# Following an antibody Fv across the surface of ScpB

The starting design is an antibody Fv set against ScpB, a subunit of the SMC-Scp complex from Actinomycetota. Every structure here, and every reported effect on binding, comes from computation rather than experiment. Residues are numbered sequentially along each chain.

Target: MKTESAVLTFLLSIHPVQVTVAEVARELVGEDASFLERDATDRAAKSLSGFGLIHLHRNLLSPTRAALRAKELFDL

Starting design: VH: QVQLQESGGGLVQPRGSLKLSCAASGFTFSNYQMNWVRQAPGKGLEWVARISILVRSYATYYADSVRDRFTISRDDSQSMLYLQMNNLKTEDTGIYYCVRSIFTLMLEYWGQGTTLTVSS VL: DIQLTQSPSSLAVSAGEKVTMNCKSSQNLLYEASGRNLLAWYRQKPGQSPKLLIYWASTRASGVPDRFTGSGSGTDFTLTISSVQAEDLAVYYCKQYLKGYTFGGGTKLEIK

Structure prediction before any mutation:
Amino acid sequence: MKTESAVLTFLLSIHPVQVTVAEVARELVGEDASFLERDATDRAAKSLSGFGLIHLHRNLLSPTRAALRAKELFDL
Amino acid sequence: QVQLQESGGGLVQPRGSLKLSCAASGFTFSNYQMNWVRQAPGKGLEWVARISILVRSYATYYADSVRDRFTISRDDSQSMLYLQMNNLKTEDTGIYYCVRSIFTLMLEYWGQGTTLTVSS
Amino acid sequence: DIQLTQSPSSLAVSAGEKVTMNCKSSQNLLYEASGRNLLAWYRQKPGQSPKLLIYWASTRASGVPDRFTGSGSGTDFTLTISSVQAEDLAVYYCKQYLKGYTFGGGTKLEIK
Repeated sequence: MKTESAVLTFLLSIHPVQVTVAEVARELVGEDASFLERDATDRAAKSLSGFGLIHLHRNLLSPTRAALRAKELFDL
Repeated sequence: QVQLQESGGGLVQPRGSLKLSCAASGFTFSNYQMNWVRQAPGKGLEWVARISILVRSYATYYADSVRDRFTISRDDSQSMLYLQMNNLKTEDTGIYYCVRSIFTLMLEYWGQGTTLTVSS
Repeated sequence: DIQLTQSPSSLAVSAGEKVTMNCKSSQNLLYEASGRNLLAWYRQKPGQSPKLLIYWASTRASGVPDRFTGSGSGTDFTLTISSVQAEDLAVYYCKQYLKGYTFGGGTKLEIK
């Protein structure tokens, strides 16, 4: 939950710029992220994609239209 | 809107201690890494410390010049950032900025700063 | 630590002129996993806190006029202001964020 929130917050903050899963992992967990921490980021991205909140395409992440609309509606 | 308000600066003698505070509003504080950046009078910018989020167990990072003397901390329930400064030196004099970052990517929102003066 | 050297330390130009300033890093700033150079530029106007202009060496932050252009890669980076305006009077800092954070010493821009 908190990892998913952090990933989504990051992607919404930089939209429309797209980033790789590796870039999100570095930004979320730092320069020296462990394998376990990177794996947690990957699982969060897959979960967000499964809920329709982000697109995961060719290792690039971006918010979906639904996520962008929710940001607008809730003044996030 | 994003707002960062520093407080707690002042005049302190060398070897003294002081704690800075930064009140944050207008964003989900717990999702952002937070930083202190300082600027000595008439000099350039120097990053001081960063604290990560809960996902990283609030990992902390310090510039070599302040390691073991300064402690960065946060209270996500109150949206507060702190910098405890011990064993202060005249070289620590400057304006201290509370800075929100999008993790390590950029220092995007800066407060107005609070001034620390370390002088005999 | 990664050291950043900015040049020139100061310069003065007339409004409307083109300005170029440089930032040289002691280490390659390319983050190989992403192919991005982790270098940013900040502007600090007199009496104000710094403002982010450029990140990833060449990406303008939201709201930054297109007269500001970042370029370069590896160890050599450039900020260009294509037509300087009076409001551009400031000190400009580069910052690396590949390993910790390091700021350059700044380039002071004055308008004649």

Heavy CDR-H3 lies against two target helices: I102 touches target F10 and I14, F103 touches F10 and E27, and the T104 backbone hydrogen-bonds to E27. Heavy N31 and Y32 meet target T9 and S13, while heavy R56 reaches V29 and E37.

Light S34 and R36 hold target E23 through a hydrogen bond and a salt bridge, respectively. Light Y31 and L38 flank target R26, which also bonds to the CDR-L3 backbone, and light W56 covers target V17 and V19.

Each trial is compared with its parent, the best design up to that point.

## 1. Heavy I102→S, light Y31→K

With heavy I102→S and light Y31→K, predicted affinity falls. The model cannot place the complex reliably, so the new contacts are unknown. Serine probably leaves target F10 and I14 poorly covered, and lysine puts a positive charge where tyrosine lay against target R26. Either could be responsible, and the starting design remains the parent.

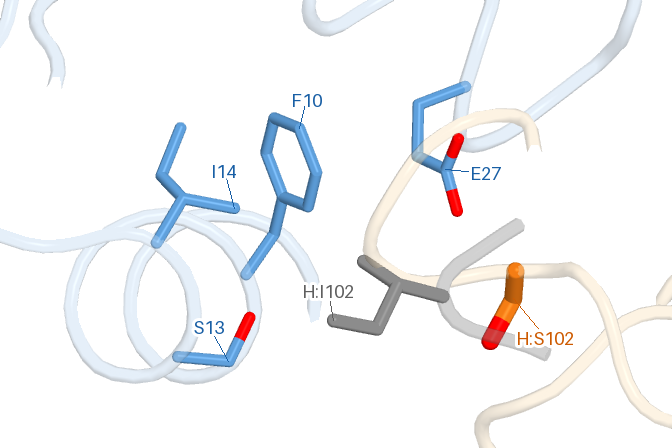
Heavy I102→S near target F10, S13, I14 and E27, with the old side chain gray, the new one orange and target residues blue. Each close-up shows one of several predicted models, with close polar atoms joined by dashes; the discussion ignores those that don't recur across predictions.

## 2. Heavy R56→N, heavy T104→V

Predicted affinity rises with heavy R56→N and T104→V. Asparagine gives up the salt bridge to target E37 but still touches V29 and bonds to its backbone. Valine keeps the backbone hydrogen bond to target E27 and adds packing against R26 and E27. Charged residues have nonpolar stems, which may favor valine's methyl over threonine's hydroxyl. Both edits are carried forward.

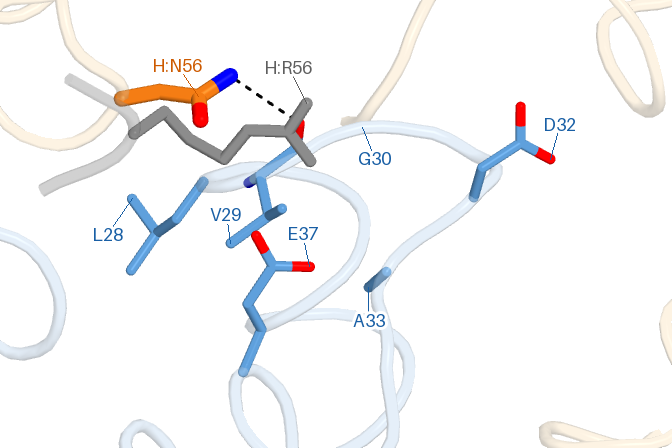
Heavy R56→N near target L28, V29 and E37.

## 3. Heavy F103→P, heavy M106→G, light L38→F

Heavy F103→P, heavy M106→G and light L38→F together make predicted affinity rise sharply. Light L38 only grazes target R26 in the parent, whereas the broader phenylalanine rests against it. Proline trades contact with target F10 and a backbone bond to E27 for packing on E27. Heavy position 106 has no lasting target contact in either form.

Proline and glycine may reshape CDR-H3, but the gain cannot be assigned to one edit. All three join the parent.

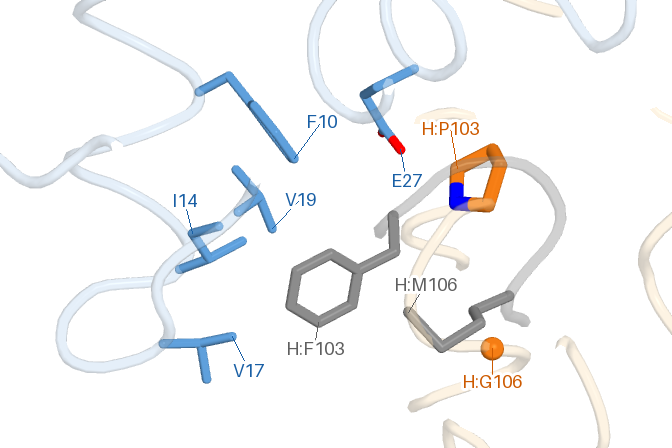
Heavy F103→P and M106→G with target F10, I14, V17, V19 and E27.

## 4. Heavy V104→T, light A33→S, light F38→L

Predicted affinity falls steeply with heavy V104→T, light A33→S and light F38→L. Threonine loses valine's close fit against target E23, R26 and E27, along with the backbone bond, and leucine only skims R26. Light position 33 stays marginal, while heavy N56 loses contact with target L28. Looser packing around R26 is a plausible cause. The parent is kept.

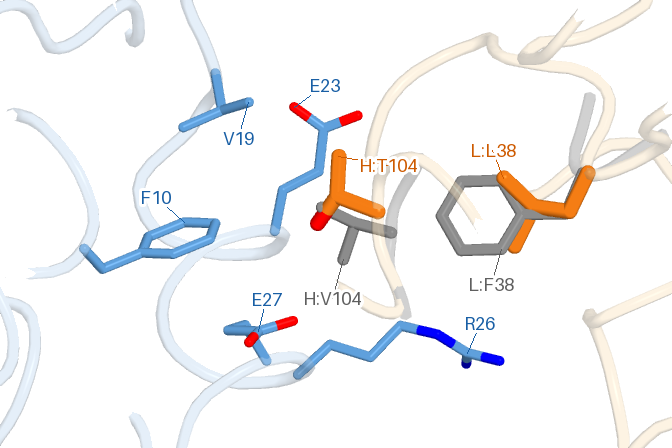
Heavy V104→T and light F38→L near target E23, R26 and E27.

## 5. Light Y55→V, light G100→K

Light Y55→V and G100→K bring a large fall in predicted affinity. Valine, in the framework, loses tyrosine's faint contact with target V17. Lysine might seem a natural partner for target E31, yet it hardly reaches it, and glycine's backbone hydrogen bond disappears. Heavy-chain contacts with target A6, L28 and R26 also go, despite a new one with F10, suggesting a shifted pose. Neither edit stays.

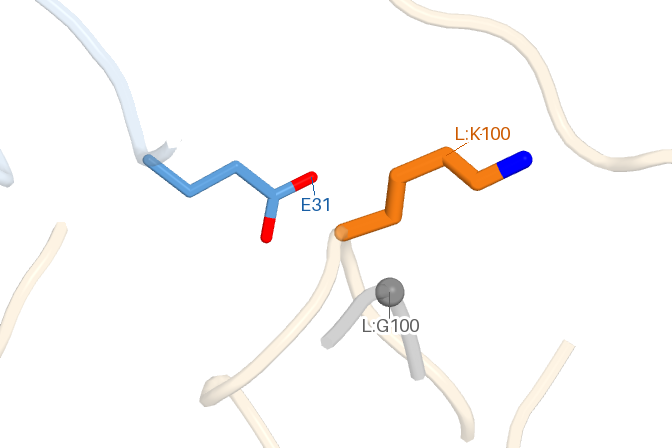
Light G100→K beside target E31.

## 6. Heavy Y32→V, light S34→R, light G100→S

After heavy Y32→V, light S34→R and light G100→S, predicted affinity falls a long way. Serine at light 34 touches and hydrogen-bonds to target E23; arginine, despite its complementary charge, finds no stable partner and may be too long. Heavy V32 loses a marginal contact with target S13, while light S100 preserves the backbone bond to E31.

Salt bridges appear elsewhere, to target R38 and D32, but heavy-chain packing on T9 and R26 is lost. The edits are discarded.

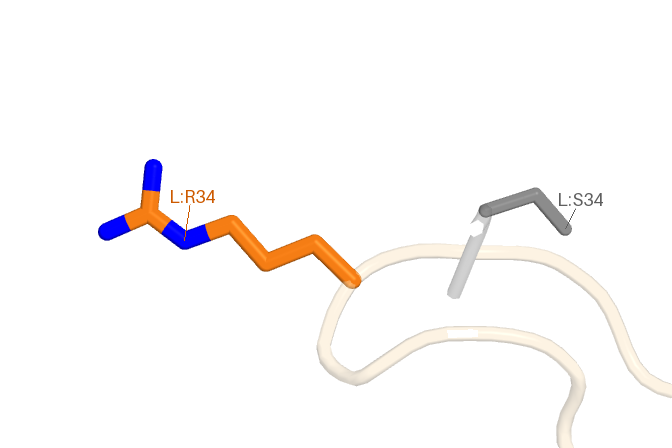
Light S34→R, with the old binder laid onto the new pose and no target residue near enough to draw.

## 7. Heavy L105→I, light L98→N

Heavy L105→I and light L98→N make predicted affinity rise. Isoleucine sits against target I14 as leucine does, and light 98 still bonds to target R26 through its backbone, which needs no particular side chain. These unchanged contacts do not explain the gain. Both edits enter the parent.

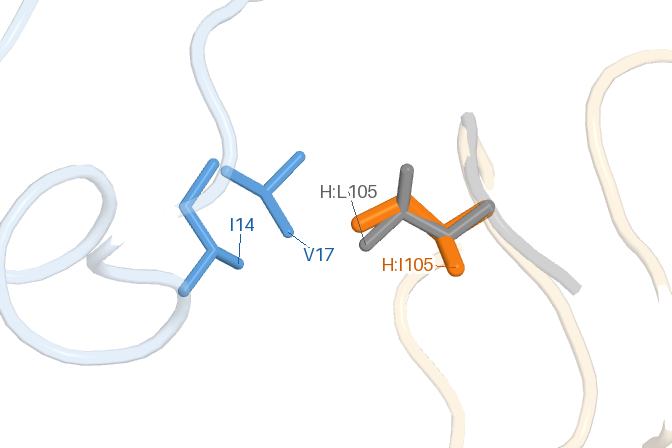
Heavy L105→I beside target I14 and V17.

## 8. Heavy N31→D, light F38→Y

Predicted affinity falls with heavy N31→D and light F38→Y. Aspartate still touches target T9, and tyrosine keeps the contact with R26 while adding a hydrogen bond to E23. Heavy Y32, however, comes away from target S13. The new charge or hydroxyl may cost more in lost contact with water than the bond repays. The parent is unchanged.

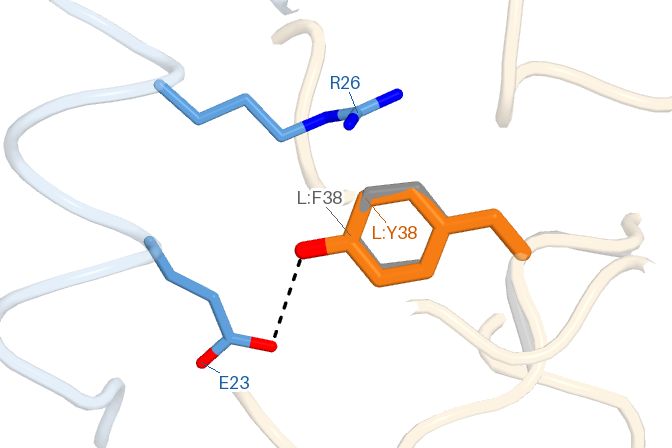
Light F38→Y with target E23 and R26.

## 9. Heavy I102→Y, light Y101→D

With heavy I102→Y and light Y101→D, predicted affinity rises. Tyrosine retains isoleucine's contacts with target F10 and I14, extends to S13 and E27, and hydrogen-bonds to both the side chain and backbone of S13. A ring with a polar tip suits this mixed surface.

Heavy Y32 loses its contact with target S13, and heavy N56 its bond to V29. Light 101 has no consistent contact before or after, so heavy Y102 is the likelier contributor, though it is not tested alone. Both edits are kept.

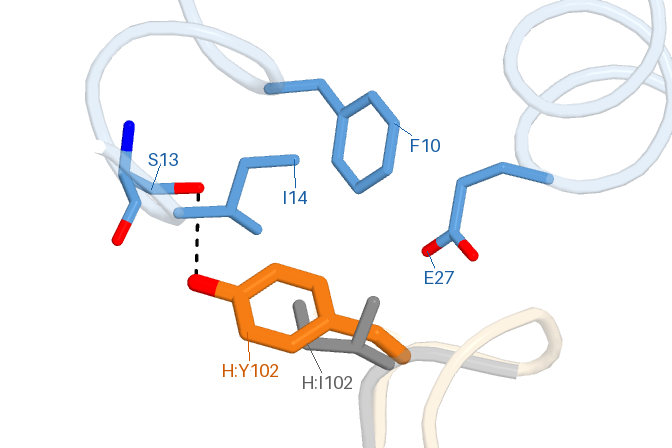
Heavy I102→Y among target F10, S13, I14 and E27.

## 10. Heavy I53→N, light S34→K, light Y97→H

Heavy I53→N, light S34→K and light Y97→H cause predicted affinity to fall sharply. Lysine, like arginine earlier, fails to engage target E23. Light H97 keeps the backbone bond to target R26, and heavy 53 remains at the fringe of L28. The heavy chain gains contacts with target K2 and T9 but loses some with A6, L28 and the S13 backbone, as though the Fv has tilted. None of the edits is retained.

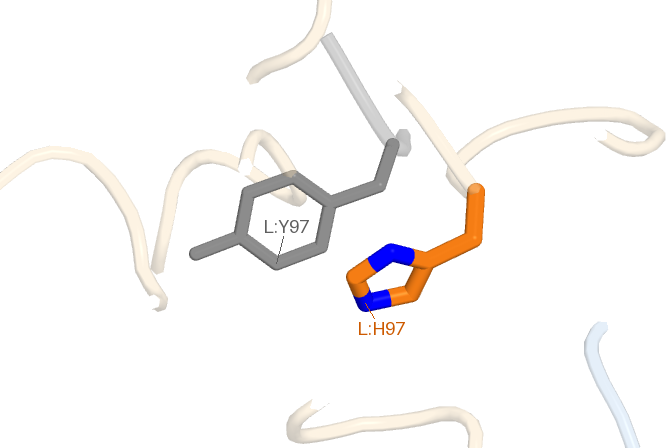
Light Y97→H, with no target residue close enough to be shown.

## 11. Light S34→G, light Y97→F

Predicted affinity again falls steeply with light S34→G and Y97→F. Phenylalanine preserves the backbone bond to target R26, but glycine has no side chain to offer E23. Heavy CDR-H1 gains contacts with target S5 and T9 as CDR-H2 loses A6 and L28. Since the smallest residue also loses E23, excess bulk cannot be the whole story at light 34; serine's hydroxyl probably matters. The parent stands.

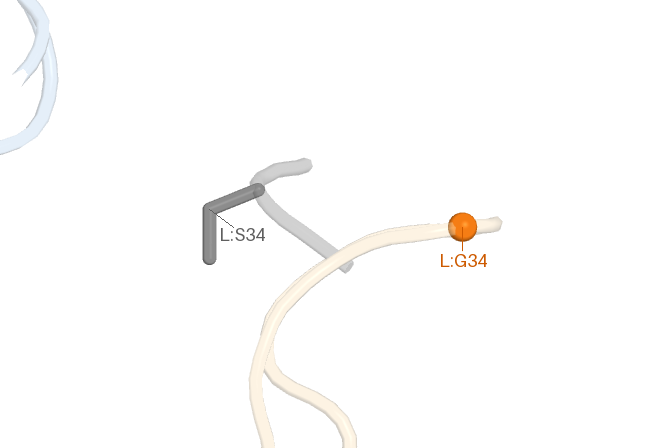
Light S34→G, with the old binder overlaid on the new pose and no target residue within drawing range.

## 12. Heavy Y102→D, light W56→A

A large fall in predicted affinity follows heavy Y102→D and light W56→A. No dependable pose emerges. The edits remove two aromatic rings, one covering target F10 and I14 and the other V17 and V19. Aspartate would also bring negative charge near target E27, and alanine is probably too small to reach the valines. Both are dropped.

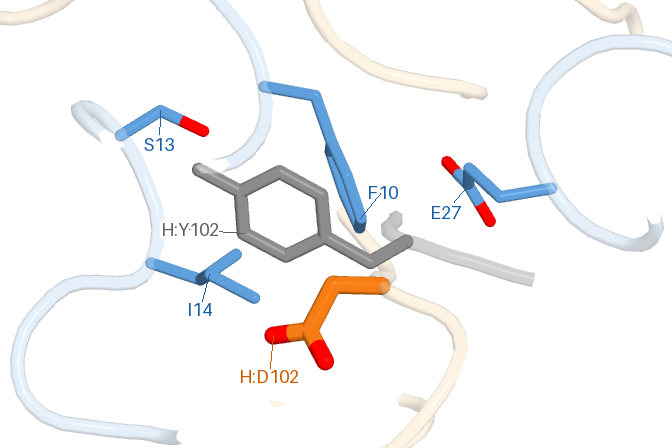
Heavy Y102→D with target F10, S13, I14 and E27.

## 13. Heavy N56→D, heavy Y102→L

With heavy N56→D and Y102→L, predicted affinity falls markedly. Aspartate still touches target L28 and V29 but sits near the like charge of E37. Leucine keeps target F10 and E27 while losing I14 and every contact with S13, including both hydrogen bonds. Repulsion and reduced coverage probably outweigh new heavy-chain contacts with target K2 and F10. The parent is retained.

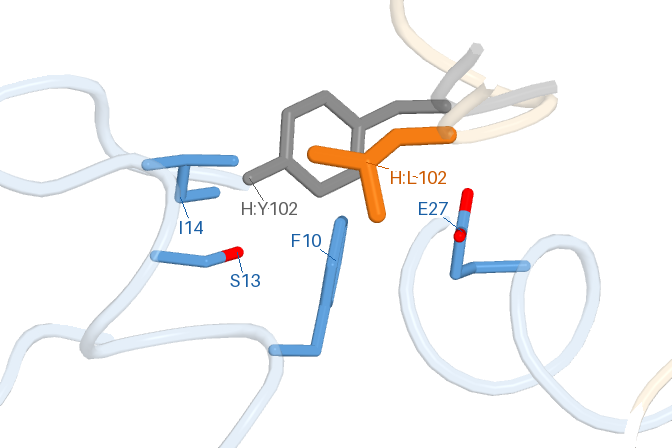
Heavy Y102→L near target F10, S13, I14 and E27.

## 14. Light S34→N, light Y97→D, light K99→Y

Predicted affinity falls far with light S34→N, Y97→D and K99→Y. The pose is too uncertain to read contacts from. In the parent, these positions bond to target E23, bond to R26, and brush R26 and E31, respectively. Asparagine may not reproduce serine's fit, and the other edits may distort CDR-L3. All three are set aside.

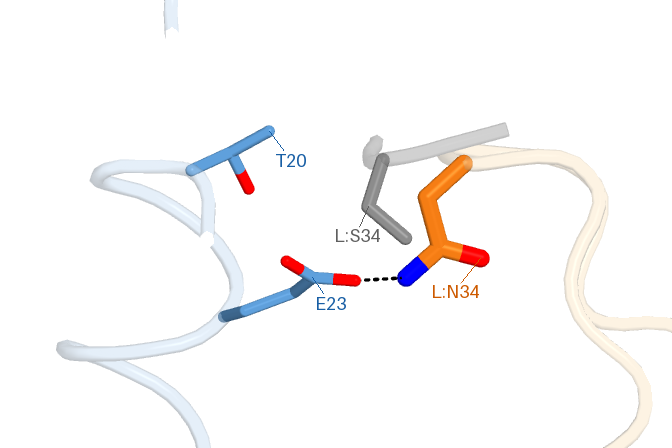
Light S34→N near target T20 and E23.

## 15. Heavy P103→A, heavy V104→T

Heavy P103→A and V104→T leave predicted affinity about level. Threonine keeps only the contact with target E23, but alanine takes over packing on R26 and the backbone bond to E27. Elsewhere, heavy-chain contacts with target V17 and V29 are added and one with T9 is lost. Compensation between neighbors may explain why threonine is tolerated here, unlike in trial 4. The parent stays.

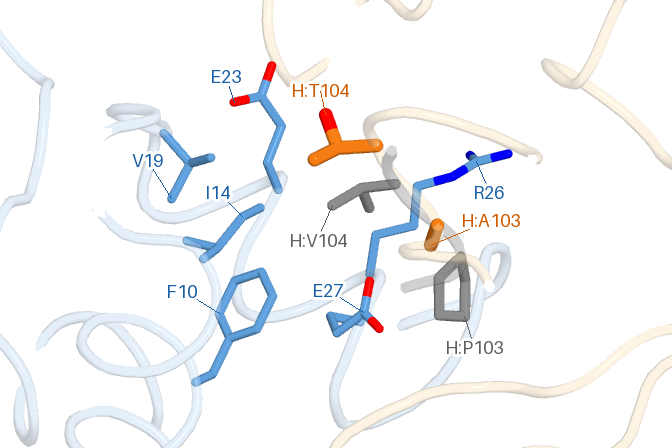
Heavy V104→T and P103→A near target E23, R26 and E27.

## The resulting design and what ScpB favors

The best design comes from trial 9, with a confidently modelled interface and predicted affinity far above the start. It carries heavy R56→N, I102→Y, F103→P, T104→V, L105→I and M106→G, plus light L38→F, L98→N and Y101→D.

Final design: VH: QVQLQESGGGLVQPRGSLKLSCAASGFTFSNYQMNWVRQAPGKGLEWVARISILVNSYATYYADSVRDRFTISRDDSQSMLYLQMNNLKTEDTGIYYCVRSYPVIGLEYWGQGTTLTVSS VL: DIQLTQSPSSLAVSAGEKVTMNCKSSQNLLYEASGRNFLAWYRQKPGQSPKLLIYWASTRASGVPDRFTGSGSGTDFTLTISSVQAEDLAVYYCKQYNKGDTFGGGTKLEIK

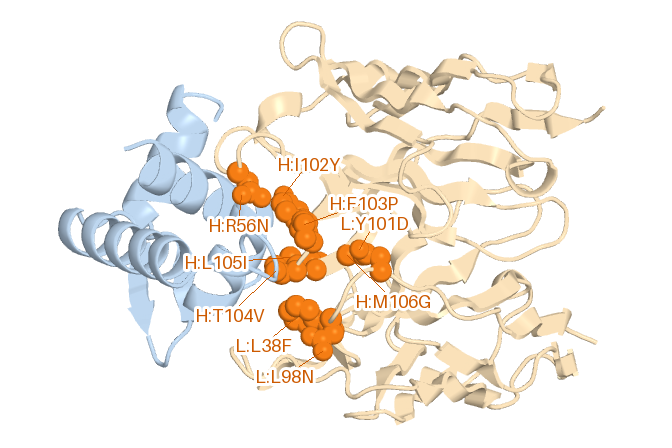
The whole final complex, with the target pale blue, the binder pale orange and side chains that differ from the start as orange spheres.

Because edits come in groups, preferences at single positions are inferences. Over target F10, S13 and I14, the predictions favor tyrosine at heavy 102, for both packing and hydrogen bonding, beside a nonpolar heavy I105. Around target R26 and E27 they favor compact residues at heavy 103 and 104, with one making a backbone bond, and phenylalanine at light 38.

The favored designs also keep aromatic light Y31 against target R26, light W56 over V17 and V19, and light S34 and R36 on E23. The backbone of light 97, 98 and 100 bonds to target R26 and E31, while a neutral heavy N56 fits against L28 and V29.

The predictions discourage replacing light S34, stripping away the interface's aromatic rings, and placing negative charge near target E27 or E37. Long cationic side chains at light 34 or 100 do not form the salt bridges their charge suggests. Close fit appears to count for more on this surface than added charge.